# Variants of a minibinder against a Clostridiaceae SH3 domain-containing protein

The target was an SH3 domain-containing protein from Clostridiaceae, possibly a single domain of it.

Target sequence: MKYRVVFPHIANEINFLDLKKGDRVVKGEEFIGNPVWKNWVYCISEGTLREGWIPKQLLADLGEEYYLTEDYTSKELDCSKGDILIPMNEMNGWAFCVNPEKQTRGWVPLAKLELMI

Starting binder: MKLTSEEPIEILRNNLYGPGEIILKDGDDEIDVRVAKEDGKKYVLVISESDVSEEEALEILKKNFPEIDFSKIPFVFQKVEN

Backbone model:
Amino acid sequence: MKYRVVFPHIANEINFLDLKKGDRVVKGEEFIGNPVWKNWVYCISEGTLREGWIPKQLLADLGEEYYLTEDYTSKELDCSKGDILIPMNEMNGWAFCVNPEKQTRGWVPLAKLELMI
Amino acid sequence: MKLTSEEPIEILRNNLYGPGEIILKDGDDEIDVRVAKEDGKKYVLVISESDVSEEEALEILKKNFPEIDFSKIPFVFQKVEN
């Protein structure tokens, strides 16, 4: 399965999360009111003070804090229109992709991708 | 008694896809809209292909969110070559 990039993506986070299974995070600065995405949580890694969005599917709730149920990075992938990507995982409107030509990887919004037949 | 939804940039953020991102289309024009944060300050990042002007991008935003006062929102416009 491959995607073609149909709209550029600029990764604008240089301090992305890089977490391991079992790592603990706390709820960070939140948008109060209507959630932007129901299944994303903005978190702070206590050990690094890095911040970012984490899919709820990857978090276990301990009441006052969360922990990762698997390894996770919030790194996004810079993409140009026409790039061909291989998706490794898809969650909550984003795909974690590999660009084999550039040897890069990261999250890309699905809205910027079209499925290649 | 203050509602957080009264802040123009916060109202916009609540309408975006993913972690605060949406693609808007108007005919052949497309823009990507994201609420970003740098040094504790929020701003709206608009990414467009090179043939979409800042004025055109703002008009697309106003068409999609007519209730938002964009004059109170800090913007960064960035064009990407085709």

All structures and binding changes described here were predicted by computer, and none was measured at the bench.

## The sheet face and the proline loop

The first variant was Glu30Arg + Glu49Ser. In the starting binder, the initial parent, Glu30 on strand 2 lay against target Phe7, and Glu49 on strand 3 formed a salt bridge with target Lys81. When introduced together, the swaps had little effect on predicted binding. Arg30 still met target Phe7, while Ser49 lost the bridge, suggesting that it was dispensable in this combination. The parent was kept.

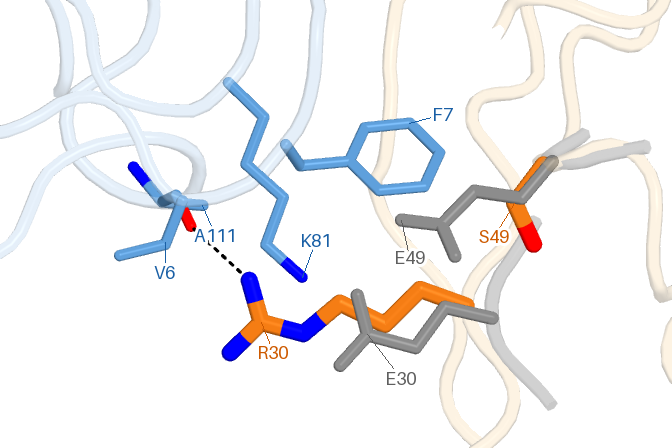
Glu30Arg + Glu49Ser near target Phe7 and Lys81, with old side chains in gray, new ones in orange and target residues in blue. Here and below, any dashes link polar atoms that lie close in one sampled model; some don't hold up in repeat predictions, and the text doesn't count them.

Pro19Asn replaced a binder loop proline nestled among target Trp40, Trp53 and Trp94. Under this swap, predicted affinity moved downward, and the binder could not be placed reliably. A proline ring stacks well on aromatic faces and stiffens a loop, and polar asparagine probably did neither. Pro19 stayed.

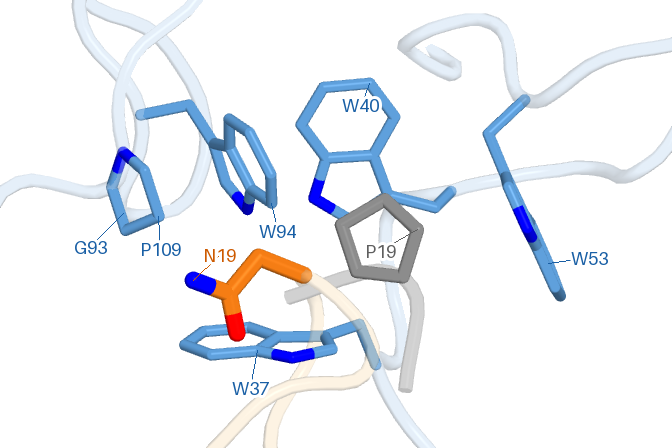
Pro19Asn laid onto the parent's pose, among target Trp37, Trp40, Trp53 and Trp94.

## Helix 1, the loop and strand 2

In Asn14Arg + Asp32Glu, the old helix residue Asn14 had grazed target Ile32 and Asn34. Asp32, on strand 2, had rested against target Phe7 and Lys112, forming a salt bridge with the lysine. With the binder so modified, its predicted affinity fell. No dependable pose emerged, so contacts could not show which swap was responsible. Both were dropped.

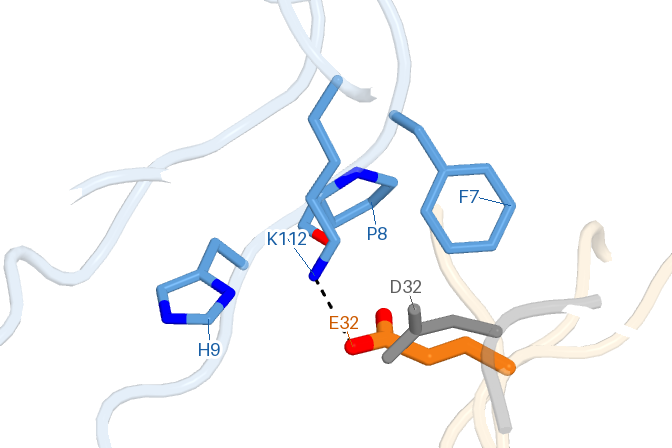
The Asp32Glu swap beside target Phe7, Pro8, His9 and Lys112.

Arg13Trp changed a helix 1 residue that leaned on target Phe31. Scoring it suggested essentially unchanged binding. Trp13 hydrogen-bonded to target Glu29, which also gained a salt bridge with binder Lys42 but came near the like charge of binder Glu10. Binder Arg34 no longer rested on target Asn12. Gains and losses may have cancelled, and the parent stood.

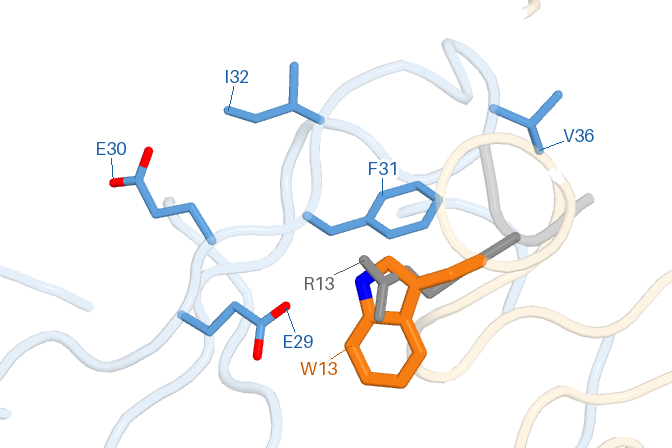
Arg13Trp near target Glu29, Glu30 and Phe31.

Glu10Asp + Asp32Glu shortened a helix residue with no steady target contact and lengthened the aspartate beside target Phe7 and Lys112. When introduced into the binder, the pair impaired predicted binding and left its placement uncertain. Asp32Glu, shared with an earlier poorer variant, was the likelier cause, though it had not been isolated. Neither swap was kept.

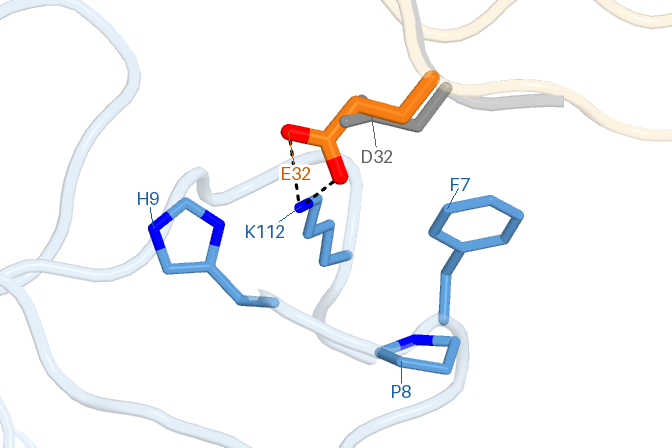
Asp32Glu, from Glu10Asp + Asp32Glu, with target Phe7 and Lys112.

Asp32Pro + Arg34Met altered two strand 2 positions. Asp32 had paired with target Lys112, while Arg34 had hydrogen-bonded to target Asn12 and formed a salt bridge with target Glu76. Under these swaps, modelled affinity moved sharply downward, with no trustworthy pose. Both charges were gone, and proline, lacking a backbone NH, may also have distorted the strand. These effects could not be separated, and the pair was dropped.

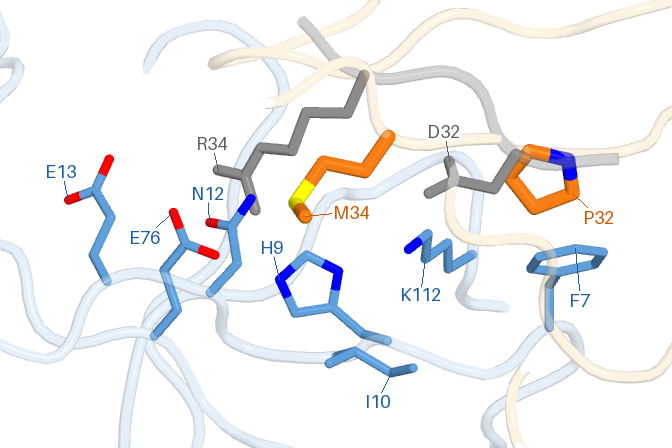
Asp32Pro + Arg34Met laid onto the parent's pose, near target Phe7, Asn12, Glu76 and Lys112.

Asn14Arg + Tyr17Gly changed the lightly engaged helix asparagine and a loop tyrosine that had a backbone hydrogen bond to target Trp37. Through these swaps, predicted affinity held about steady. Arg14 only brushed target Asn34, and Gly17 target Trp37. Target Trp53 lost its packing with binder Pro19 but gained a backbone hydrogen bond from Gly18. The loop seemed able to resettle without the tyrosine ring. The parent remained.

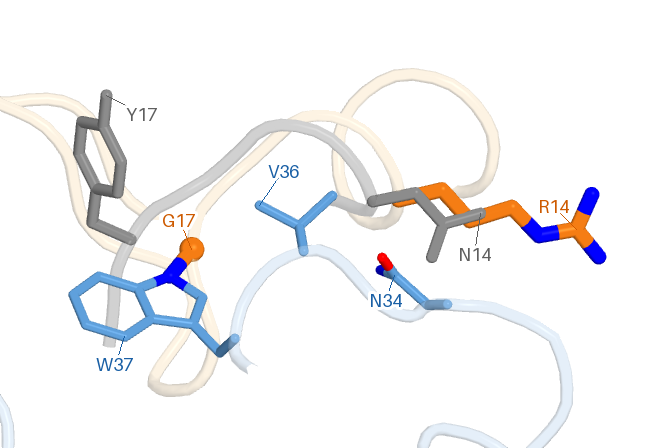
Asn14Arg + Tyr17Gly near target Asn34, Val36 and Trp37, with the old binder laid onto the new pose.

## The patch at target Phe7 and Lys112, and the helix flank

Ile23Leu swapped a strand 1 residue that sat against target Phe7, Ala111 and Lys112. Scoring it suggested better binding, and the variant became the parent. Leu23 kept target Phe7 and Ala111 but no longer pressed on Lys112. Leucine is similarly hydrophobic but branches farther from the backbone, a shape that may have fitted this patch better.

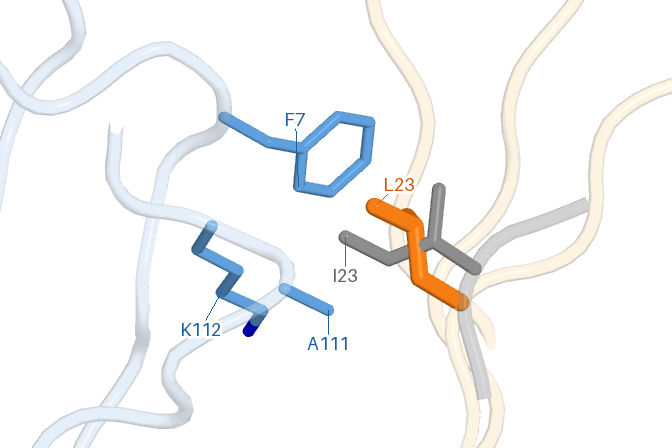
Ile23Leu against target Phe7, Ala111 and Lys112.

Arg13Gln changed the helix arginine, which in this parent only skimmed target Glu30 and Trp53. Once introduced, it had no clear effect on predicted binding. Gln13 remained in light contact with target Glu30, consistent with a peripheral position whose charge mattered little. It was not carried forward.

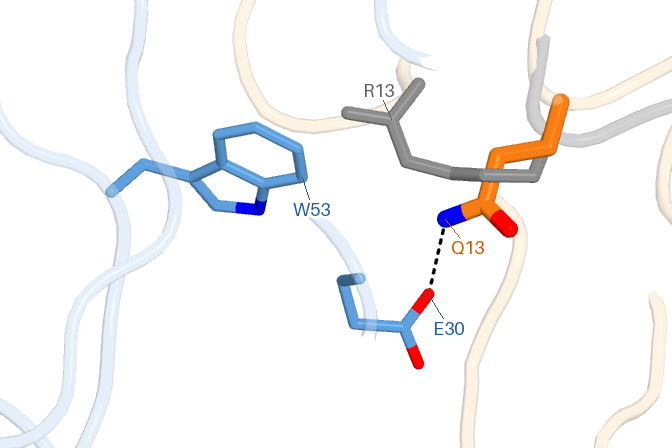
Arg13Gln near target Glu30 and Trp53.

Asp32Glu + Lys42Ser changed two salt-bridging residues: Asp32, paired with target Lys112, and Lys42 on strand 3, paired with target Glu30. Under this pair, computed affinity moved far downward, and no reliable pose was found. Serine could not replace the lysine's charge, which may have compounded a poor fit at position 32. The parent was retained.

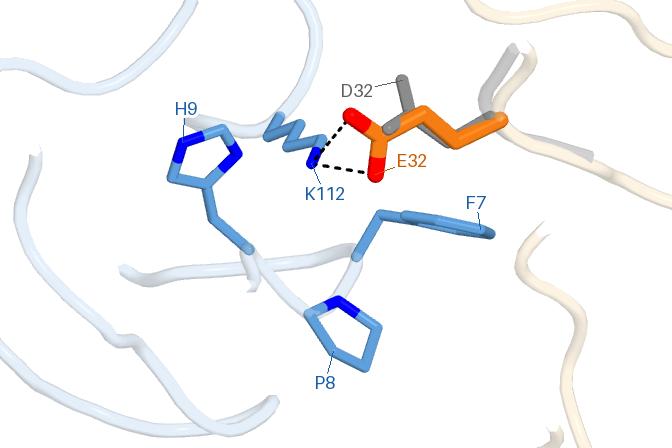
Asp32Glu, from Asp32Glu + Lys42Ser, with target Phe7 and Lys112.

Asp32Glu was then made alone, at the same contact with target Phe7 and Lys112. Through this single change, predicted affinity fell and the pose was again uncertain. Glutamate kept the charge and added one methylene, so the site probably needed aspartate's shorter reach. That reading fitted every variant carrying this swap, and Asp32 stayed.

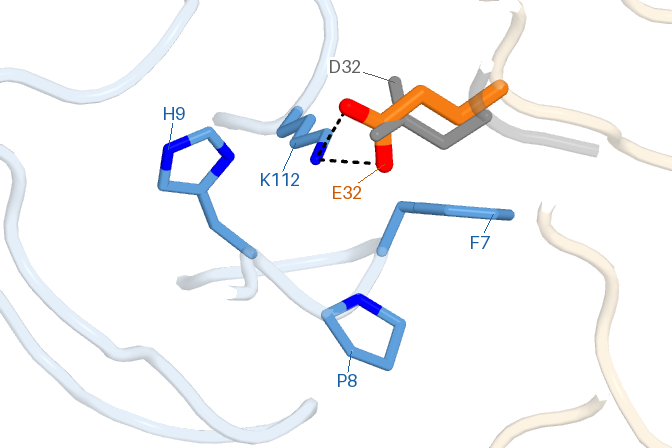
Asp32Glu alone, beside target Phe7, Pro8, His9 and Lys112.

## Strands 1, 3 and 4

Leu45His replaced a strand 3 residue with no lasting target contact. Scoring it suggested better binding, and it joined Ile23Leu in the parent. His45 had no steady contact either, while binder Arg34 lost its salt bridge with target Glu76. The contacts did not explain the gain, though an indirect effect on the sheet was possible.

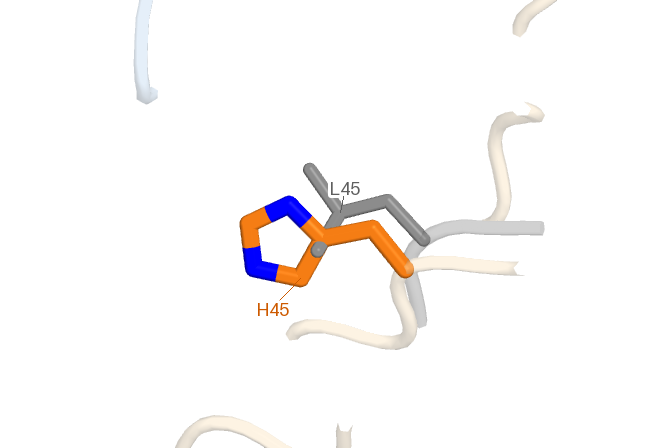
Leu45His, with no target residue close enough to be drawn.

Leu23Lys put a charge where leucine met target Phe7 and Ala111. When introduced, it severely impaired predicted binding and was dropped. Lys23 reached the same residues, so the likely cost was holding a charged group against a nonpolar patch. Elsewhere, binder Lys37 gained a salt bridge with target Glu51, and Arg34 traded a hydrogen bond to the backbone of target Ile10 for the bridge with target Glu76.

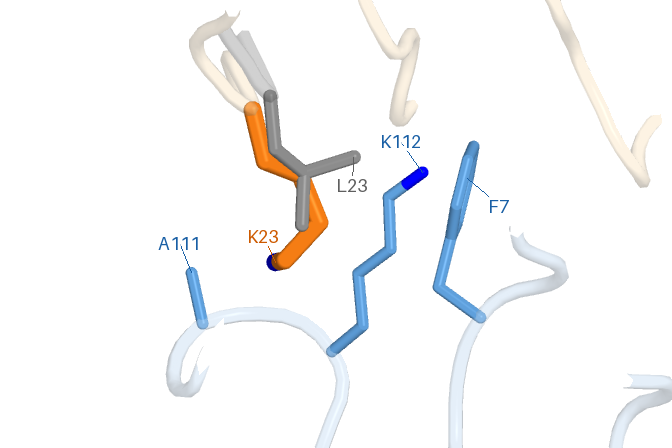
Leu23Lys against target Phe7, Ala111 and Lys112.

Ser48Tyr enlarged a strand 3 residue that scarcely reached target Phe7. Under this swap, expected affinity hardly moved. Tyr48 was no more engaged than serine, which probably explained the tolerance. Binder Pro19 gained packing with target Trp37, and Glu49 with target Phe7 and Pro8, without evident benefit. Ser48 stayed.

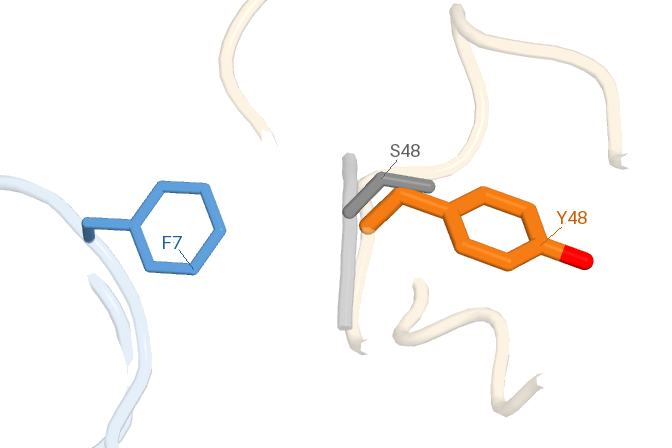
Ser48Tyr near target Phe7.

Leu23Ile + Glu49Asn reverted the leucine on target Phe7 and Ala111 and neutralized the partner of target Lys81. With the binder modified this way, predicted affinity fell. Ile23 met target Ala111 and Lys112 but lost Phe7, and Asn49 had no steady contact. Binder Arg34 again left the target Ile10 backbone for Glu76. The result fitted the earlier preference for leucine, although Glu49Asn may have contributed. Neither was kept.

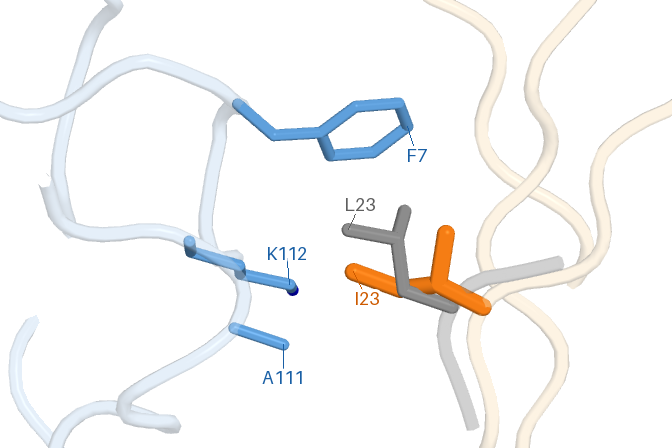
The Leu23Ile swap with target Phe7, Ala111 and Lys112.

Leu23Met placed an unbranched hydrophobic chain at the same contact with target Phe7 and Ala111. Scoring it suggested about the same binding, so leucine stayed. Met23 touched both residues and target Lys112 as well. Contact with that lysine was therefore unlikely to be isoleucine's drawback, and branching next to the backbone seemed the better explanation.

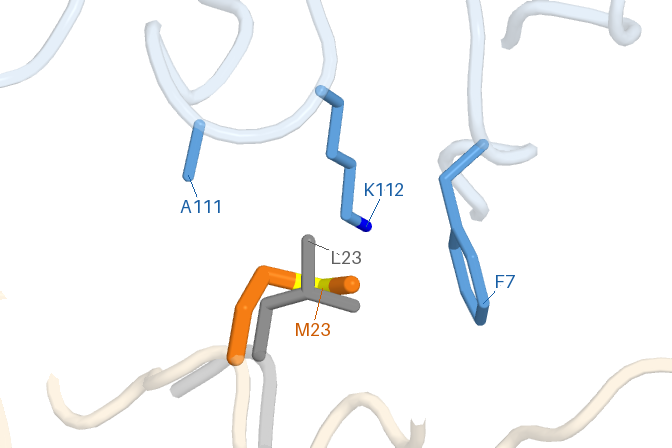
Leu23Met against target Phe7, Ala111 and Lys112.

Val80Tyr enlarged the strand 4 residue resting on target Pro8. When introduced, it impaired modelled binding and was set aside. Tyr80 still met target Pro8, but binder Arg34 again exchanged its target Ile10 hydrogen bond for the Glu76 bridge. Binder Lys42 paired with target Glu30, and Glu21 escaped the like charge of target Glu76. The bulky ring may have shifted the sheet enough to outweigh these favorable charge changes.

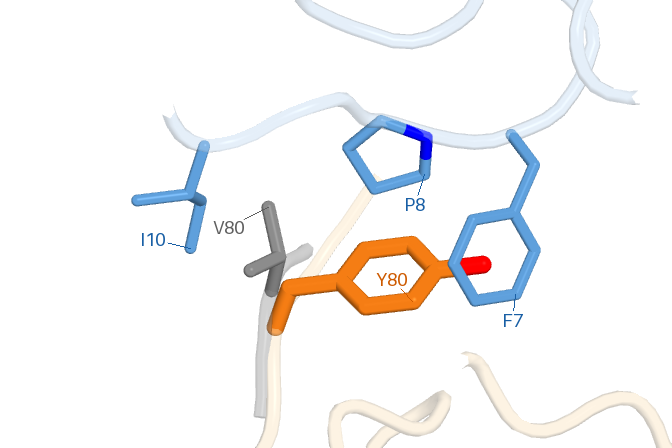
Val80Tyr near target Phe7, Pro8 and Ile10.

## The arginines and the tryptophan-facing loop

Arg13Met + Arg34Met replaced the helix arginine, now lying on target Trp37, and the strand 2 arginine bonded to the backbone of target Ile10. Under these swaps, predicted affinity moved steeply downward. Met13 settled on target Glu30, and Met34 only grazed target Ile10. Binder Leu16 lost its backbone hydrogen bond to target Trp37, while Glu49 gained contact with target Pro8. Since position 13 had tolerated other swaps, losing Arg34 was the likelier cause, though unproven. Both arginines stayed.

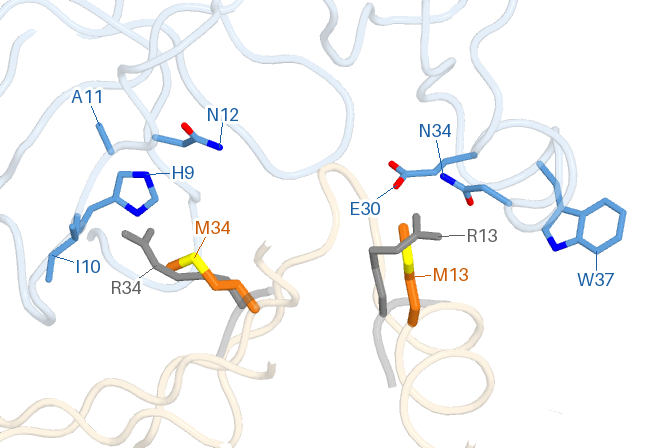
Arg13Met + Arg34Met with target Ile10, Asn12, Glu30 and Trp37.

Tyr17Gly + Gly20Glu changed the loop on both sides of binder Pro19. Tyr17 had lightly touched target Val36 and Trp37, and Gly20 only the tryptophan. Through this pair, predicted affinity rose, and both swaps were kept. Gly17 brushed target Asn34 and Trp37, while Glu20 lay against target Trp53. Glutamate's methylenes may have covered more aromatic surface as glycine let the loop adjust, but neither swap was tested alone.

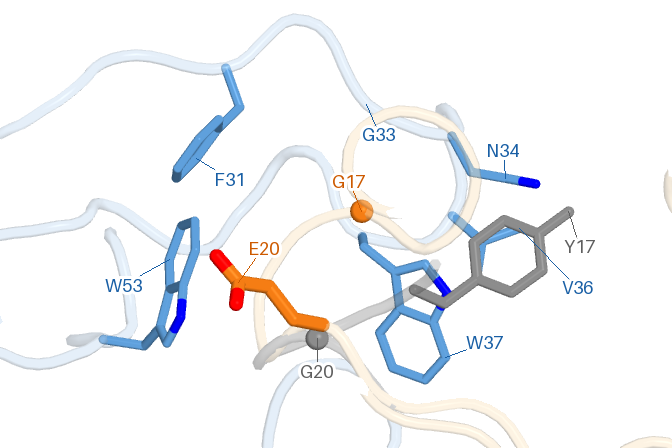
Tyr17Gly + Gly20Glu near target Asn34, Val36, Trp37 and Trp53.

## The whole interface

The best design carried Tyr17Gly + Gly20Glu + Ile23Leu + Leu45His. Its predicted binding was far better than the starting binder's, and its interface was modelled with confidence.

Final binder: MKLTSEEPIEILRNNLGGPEEILLKDGDDEIDVRVAKEDGKKYVHVISESDVSEEEALEILKKNFPEIDFSKIPFVFQKVEN

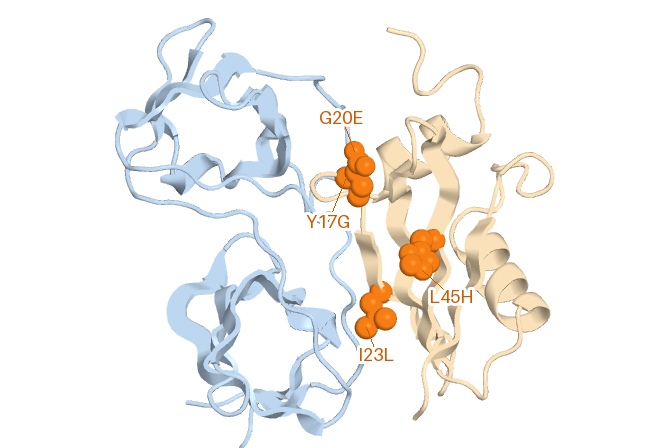
The final complex, with the target in pale blue, the binder in pale orange and side chains that differ from the start as orange spheres.

The predictions favored a binder that engaged three neighboring surfaces. At the target's tryptophan cluster, they favored proline at binder position 19, with Gly17 and Glu20 as a pair and a backbone hydrogen bond from Leu16. At target Phe7, Ala111 and Lys112, they favored leucine or methionine at binder position 23 and the short acid Asp32. Along target Pro8 to Asn12, they favored compact Val80 and, less certainly, Arg34 bonded to the target Ile10 backbone. His45 was also preferred, for no visible reason, while binder positions 13 and 48 tolerated the single swaps tried.

The predictions argued against asparagine at binder position 19, lysine or isoleucine at 23, glutamate at 32, tyrosine at 80, and replacing Asp32 and Arg34 together. Extra salt bridges were a poor guide, since several appeared in variants with weaker predicted binding.